The target is a peptidase C39 domain-containing protein from an Acidobacteriota bacterium, possibly just one domain of it.

Target sequence: MTNTVKPSKPPFIKQETPDSCVPACLRMIFAGYGLSVSERELRELCDCTFMGTDALQTVRVAHQYGFLNSAKHTLTINELSAIVSDGNLPIAFLELSLVNGGYAPHAVIVLDVTPFSIAVIDPDVGERLIPREAFLVAWKWRHNLAILVLP

Starting binder: SREEILDEFPDYFVELMQNEDAGITKEEREELHEILKMFLKLAQAGGNEEDPKLFKKFQKKFEEFKEKRKKKQ

Predicted starting complex, target first:
Amino acid sequence: MTNTVKPSKPPFIKQETPDSCVPACLRMIFAGYGLSVSERELRELCDCTFMGTDALQTVRVAHQYGFLNSAKHTLTINELSAIVSDGNLPIAFLELSLVNGGYAPHAVIVLDVTPFSIAVIDPDVGERLIPREAFLVAWKWRHNLAILVLP
Amino acid sequence: SREEILDEFPDYFVELMQNEDAGITKEEREELHEILKMFLKLAQAGGNEEDPKLFKKFQKKFEEFKEKRKKKQ
């Protein structure tokens, strides 16, 4: 099944700037596929600014590295769960200000979906659990946006 | 069911709070934020005796809010 290549669990590699959560997520996912790329290179290709990186630029960059089946999606929580259970590593876009206060758009790699929590790699702090209720609201605020990086 | 209500609230909250044409008042925004606080507390209460009581309270407040909005329509 050559078209079903799945990534290894990525190492945590902390984002290098306050605005680089998306390039950091890409870097970790690429590492899970055995591809080493610096965050600086990914920031430049993603046109990362203090306003962040949009989803279409993220997909375009994944395509440049040969992940040609990569795309952005609007998912249900059940679809997200199925993608993760199949061994994939989606990037979910969250509005954390709804649950933490302040303005905090963010991106995380989703590792597992359970009835109580979503396990993620947060590029700022590492692996953590987000309570399911908090994840659902924060993710819905960003329209259930996810990016799936696929070869 | 519990899962259906918990999945419904994020959609309802976001769609209403982001809709410029909904005519939501300051009082209604404050009320929705209090319901959001209850919703978020459900994660902290999960698996203990407080969880069923908190869920009933959340459900009651959420349903009452929806009914008040329907009557204004």

All structures and binding effects here are computed predictions, with no experimental measurements behind them.

The first step is P10V, in the binder's first helix, where the proline rests against target L136 and V137. The variant ranks far higher and becomes the running best. Valine touches target L136 and K140, while the binder's D11 stops packing against K140. Valine probably offers a useful nonpolar surface here, and it also restores the backbone NH that proline lacks, which may suit the helix.

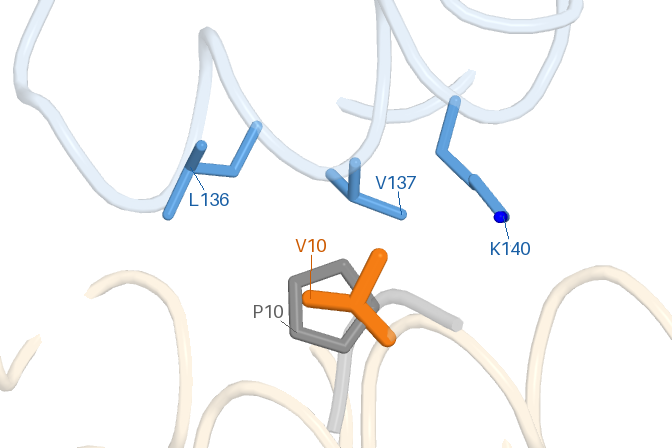
P10V beside target L136, V137 and K140, with the old side chain in gray, the new one in orange and target residues in blue. Throughout, dashed lines are the polar contacts of just the one model drawn; the discussion ignores those that don't recur across predictions.

With V10 in place, the next change is G47A, at a binder loop glycine that has no consistent contact with the target. The ranking is essentially unchanged, and the glycine stays. Alanine makes no lasting contact either, so the added methyl group seems to have nothing to work with.

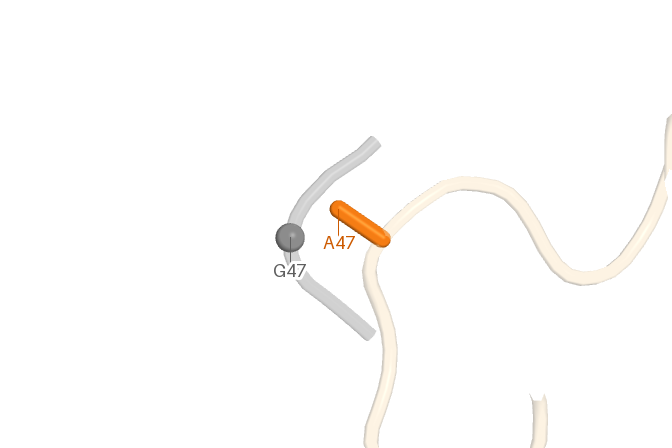
G47A, with no target residue near enough to draw.

Q18F replaces a glutamine in the first helix that both lies against target W141 and hydrogen bonds to its backbone. This ranks far lower than the running best, and the binder can no longer be placed on the target with confidence. Phenylalanine might seem a natural partner for tryptophan, but it is bulkier than glutamine and cannot supply that hydrogen bond.

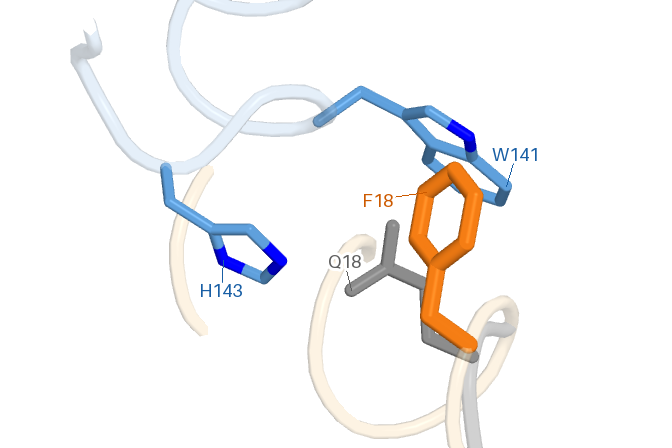
Q18F overlaid on the earlier design's pose, near target W141 and H143.

In the binder's second helix, A43R puts arginine in place of an alanine that sits against target E133. It ranks much lower, with no reliable bound arrangement. A salt bridge to the glutamate looks plausible on paper, but the alanine's close approach suggests there is little room for a long side chain.

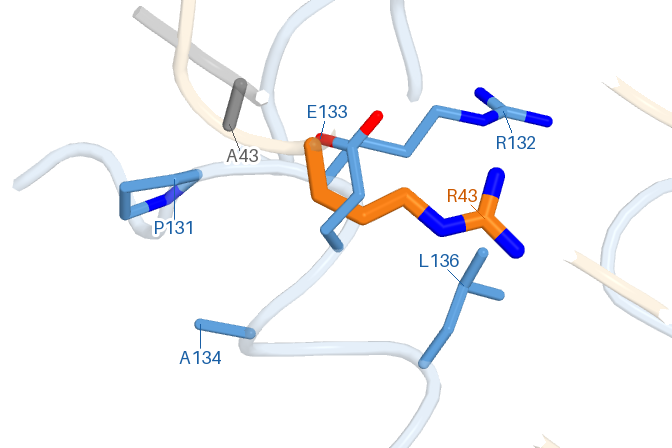
A43R overlaid on the earlier pose, with target P131, R132, E133, A134 and L136.

F13I alters a first-helix phenylalanine that contacts target V137 and W141. The design drops far down the ranking, and its position on the target becomes uncertain. Isoleucine is still hydrophobic, but it is shorter and branches near the backbone, so it probably cannot cover the same surface as a flat ring.

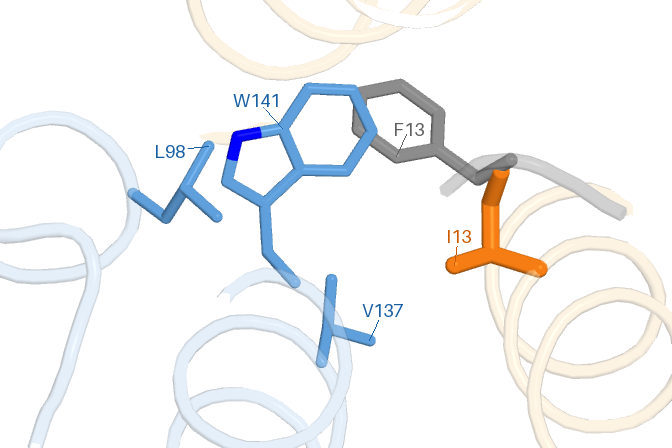
F13I with target L98, V137 and W141.

Q18W returns to the glutamine that hydrogen bonds to target W141 and packs against it. The result ranks far lower, and no dependable complex emerges. Tryptophan does have an NH donor, but it belongs to a large, rigid ring system that is unlikely to fit where the glutamine amide does.

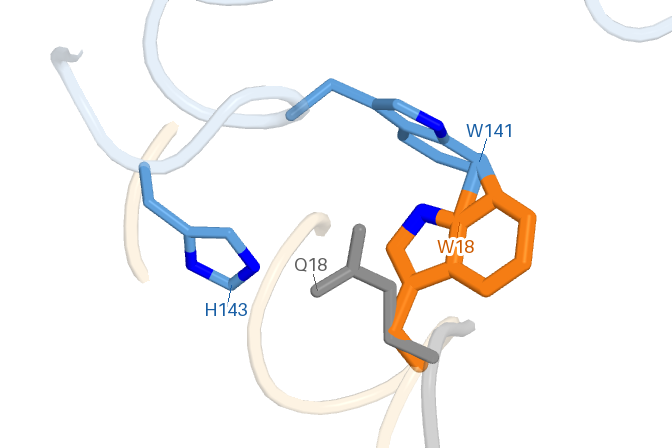
Q18W near target W141 and H143.

A43D swaps the alanine next to target E133 for aspartate. It ranks far below the running best, without a trustworthy binding geometry. Repulsion from the glutamate could contribute, but since arginine also fares badly, the simpler inference is that this spot tolerates neither extra bulk nor a tightly confined charge.

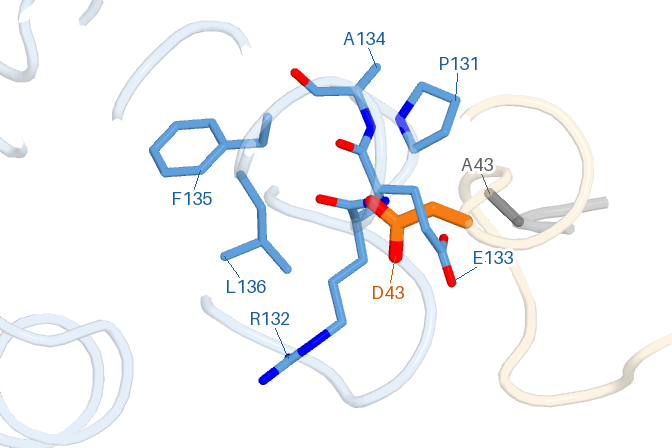
A43D overlaid on the earlier pose, with target P131 through L136.

Q18H puts histidine in place of the glutamine that grips the backbone and side chain of target W141. This ranks lower, so glutamine is retained. Histidine keeps the backbone hydrogen bond and the packing, and adds further hydrogen bonding to W141. A compact polar group may be why it loses less than the larger aromatics, though the contacts do not explain why it trails glutamine.

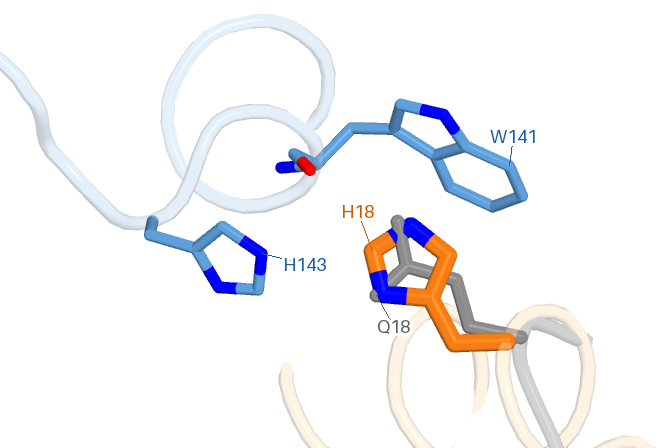
Q18H near target W141 and H143.

L36D changes a second-helix leucine that leans on target V137. The variant ranks far lower, and the prediction gives no clear placement for it. Pressing a carboxylate against valine would cost it water without providing a polar partner. Aspartate is also a poorer helix former than leucine, so the binder's own fold may suffer.

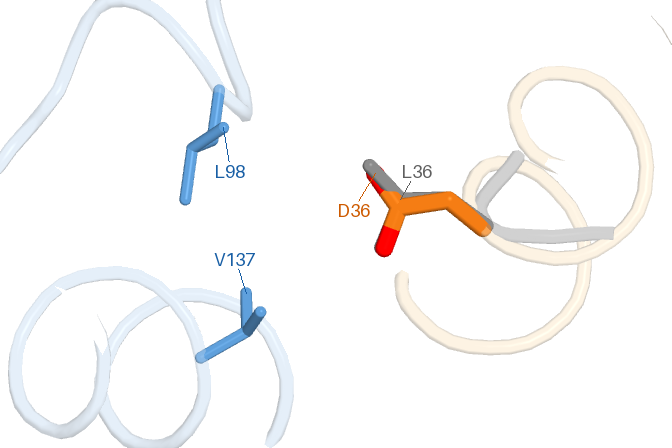
L36D overlaid on the earlier pose, with target L98 and V137.

One helical turn along, F39N replaces a phenylalanine lying across target E133 and V137. The ranking falls sharply, and the bound position is again in doubt. Small, polar asparagine probably leaves uncovered the valine and the hydrocarbon part of the glutamate that the ring shields.

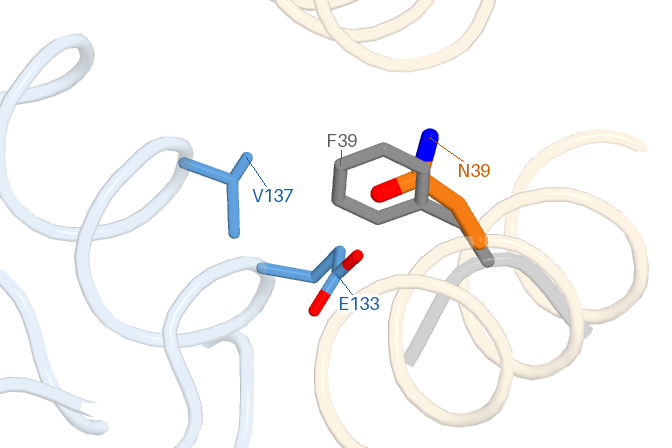
F39N overlaid on the earlier pose, with target E133 and V137.

Its neighbor is changed in L40F, where the binder's leucine nestles against target V99 and A134. This design ranks much lower and has no convincing docked structure. The side chain remains nonpolar, so shape is the likely problem, with a rigid ring fitting poorly where leucine sits.

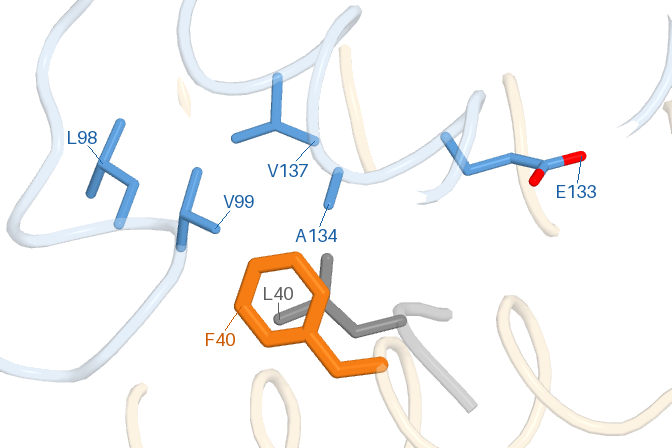
L40F with target L98, V99, E133, A134 and V137.

L40I exchanges the same leucine, with its contacts to target V99 and A134, for its isomer. It too ranks far lower. Isoleucine still reaches V99 but loses A134. Taken with the phenylalanine result, this suggests that the site is sensitive to the exact outline of the side chain, including where it branches.

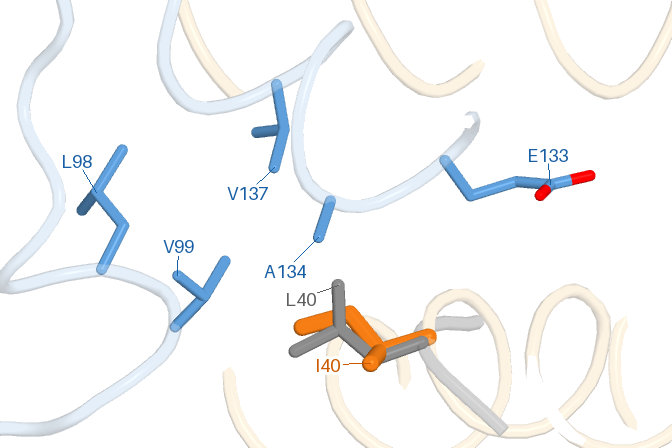
L40I with target L98, V99, E133, A134 and V137.

Back in the first helix, V14I adds one carbon to a valine that touches target K140 and W141. The variant ranks well below the running best, a large drop. Isoleucine keeps both partners, but contacts shift elsewhere: the binder's F13 gains target L98, while V10 loses L136 and L36 loses V137. The extra bulk may nudge the binder out of its preferred seating.

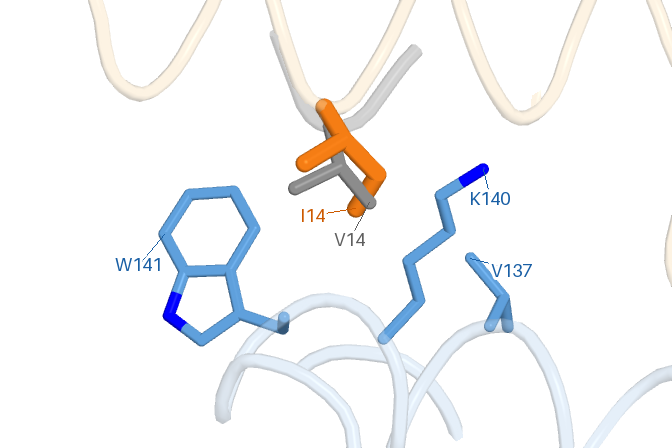
V14I with target V137, K140 and W141.

Q18I places a branched hydrocarbon where glutamine meets target W141 and bonds to its backbone. It ranks far lower, leaving the binding mode unresolved. Isoleucine has no side-chain donor, and of the replacements tried here, only histidine, which preserves the backbone hydrogen bond, avoids a large loss. That points to a need for a well-placed polar group.

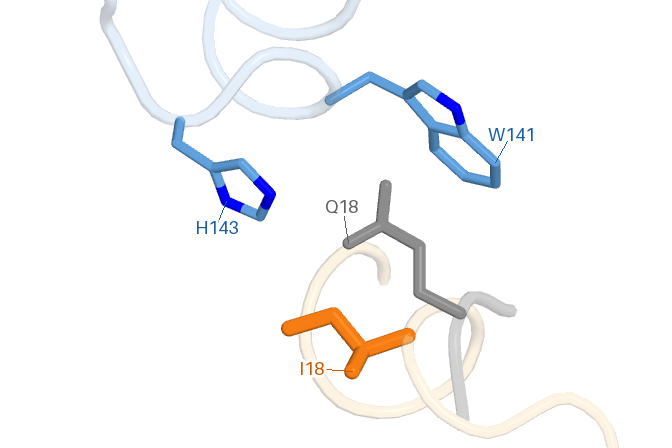
Q18I overlaid on the earlier pose, near target W141 and H143.

F13M substitutes methionine for the ring that rests on target V137 and W141. The design ranks much lower and cannot be docked with any certainty. Methionine has the reach and flexibility that isoleucine lacks, yet fares badly too, so the broad aromatic face is probably what matters.

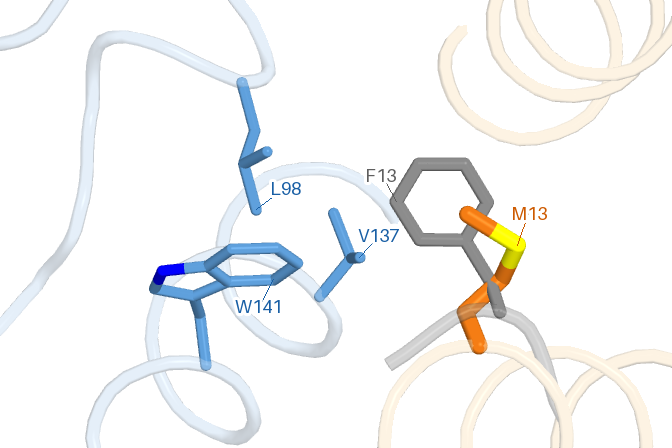
F13M overlaid on the earlier pose, with target L98, V137 and W141.

L6M changes a leucine early in the first helix that only grazes target E133. This ranks far higher and takes over as the running best. Methionine packs against E133, probably because its longer, unbranched chain can lie along the glutamate's hydrocarbon stem and leave the charged tip exposed.

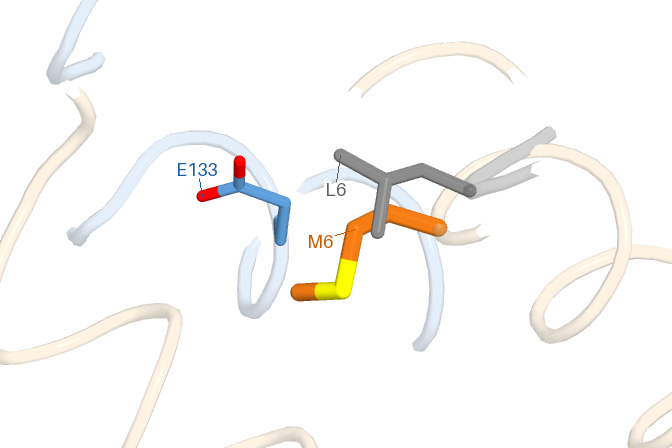
L6M beside target E133.

On the design carrying L6M/P10V, R2E reverses the charge of an arginine near the start of the binder that has no persistent target contact. It ranks lower, and the arginine stays. Glutamate makes no regular contact either, so direct contacts do not account for the loss. One possibility is that a negative charge is less welcome in the vicinity of target E133.

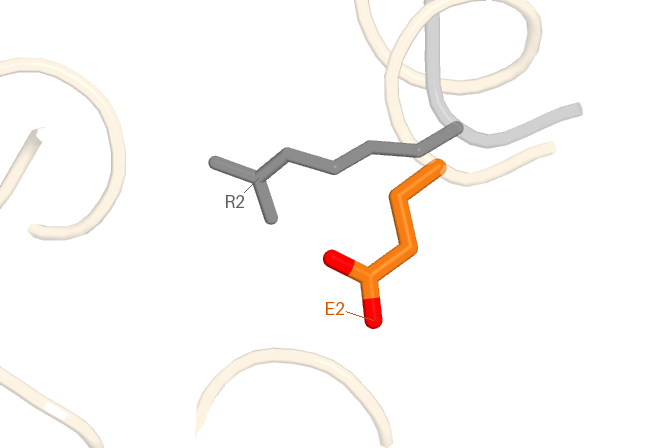
R2E, with no target residue close enough to show.

D7E lengthens a first-helix aspartate that just brushes target L136. The variant ranks higher and becomes the running best. Glutamate's contact with L136 is equally marginal, so the interface offers no clear explanation. Its greater tendency to form helices may help steady this part of the binder.

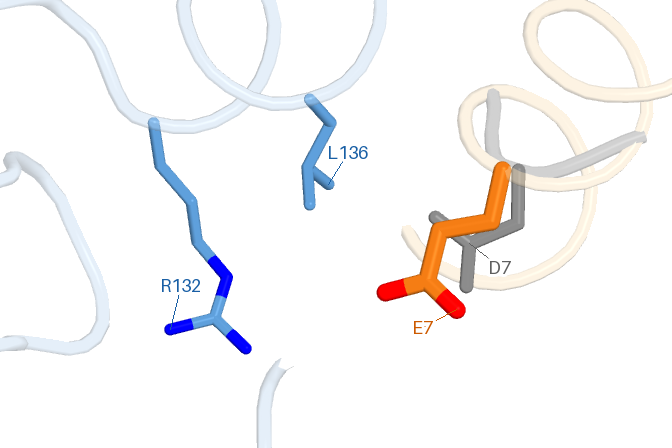
D7E near target R132 and L136.

The best design overall carries L6M/D7E/P10V and ranks far higher than the starting binder, with a confidently predicted interface.

Final binder: SREEIMEEFVDYFVELMQNEDAGITKEEREELHEILKMFLKLAQAGGNEEDPKLFKKFQKKFEEFKEKRKKKQ

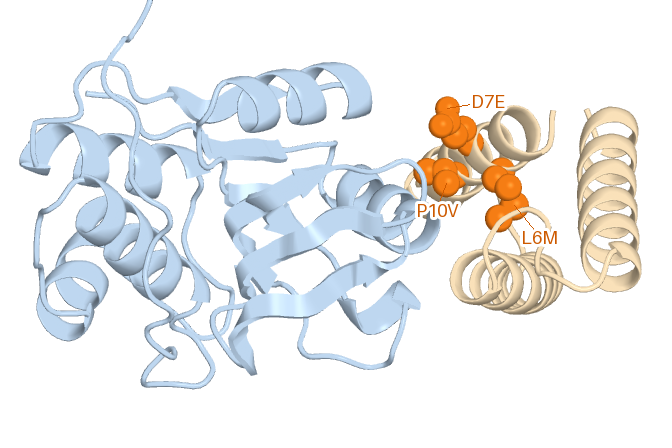
The whole final complex, with the target in pale blue, the binder in pale orange and the changed side chains as orange spheres.

The predictions favor a binder whose first two helices closely cover the target's helical surface from E133 to W141, along with nearby L98 and V99. Around target W141, that means an aromatic ring at binder position 13, a compact valine at 14 and glutamine at 18 to bond to the backbone. The binder's M17 also packs there, though it is never varied. At position 10, valine is preferred to proline and covers target L136, V137 and K140 in the final model.

Around target E133, the favored side chains are methionine at binder position 6, phenylalanine at 39 and a small alanine at 43. Leucine at 40 fits target V99 and A134. Leucine is also preferred to aspartate at 36, although its contact with target V137 does not persist in the final model. Charged residues suit the margins: in that model the binder's R2 pairs with target E133 and its D11 with target K140, and glutamate is favored over aspartate at 7.

The changes predicted to weaken binding are polar or charged groups at binder positions 36, 39 and 43, large aromatic or purely nonpolar replacements for Q18, loss of the ring at 13, and a negative charge at 2. Even conservative swaps at 14 and 40 rank far lower, so nonpolar side chains here appear to need the right shape as well as the right chemistry.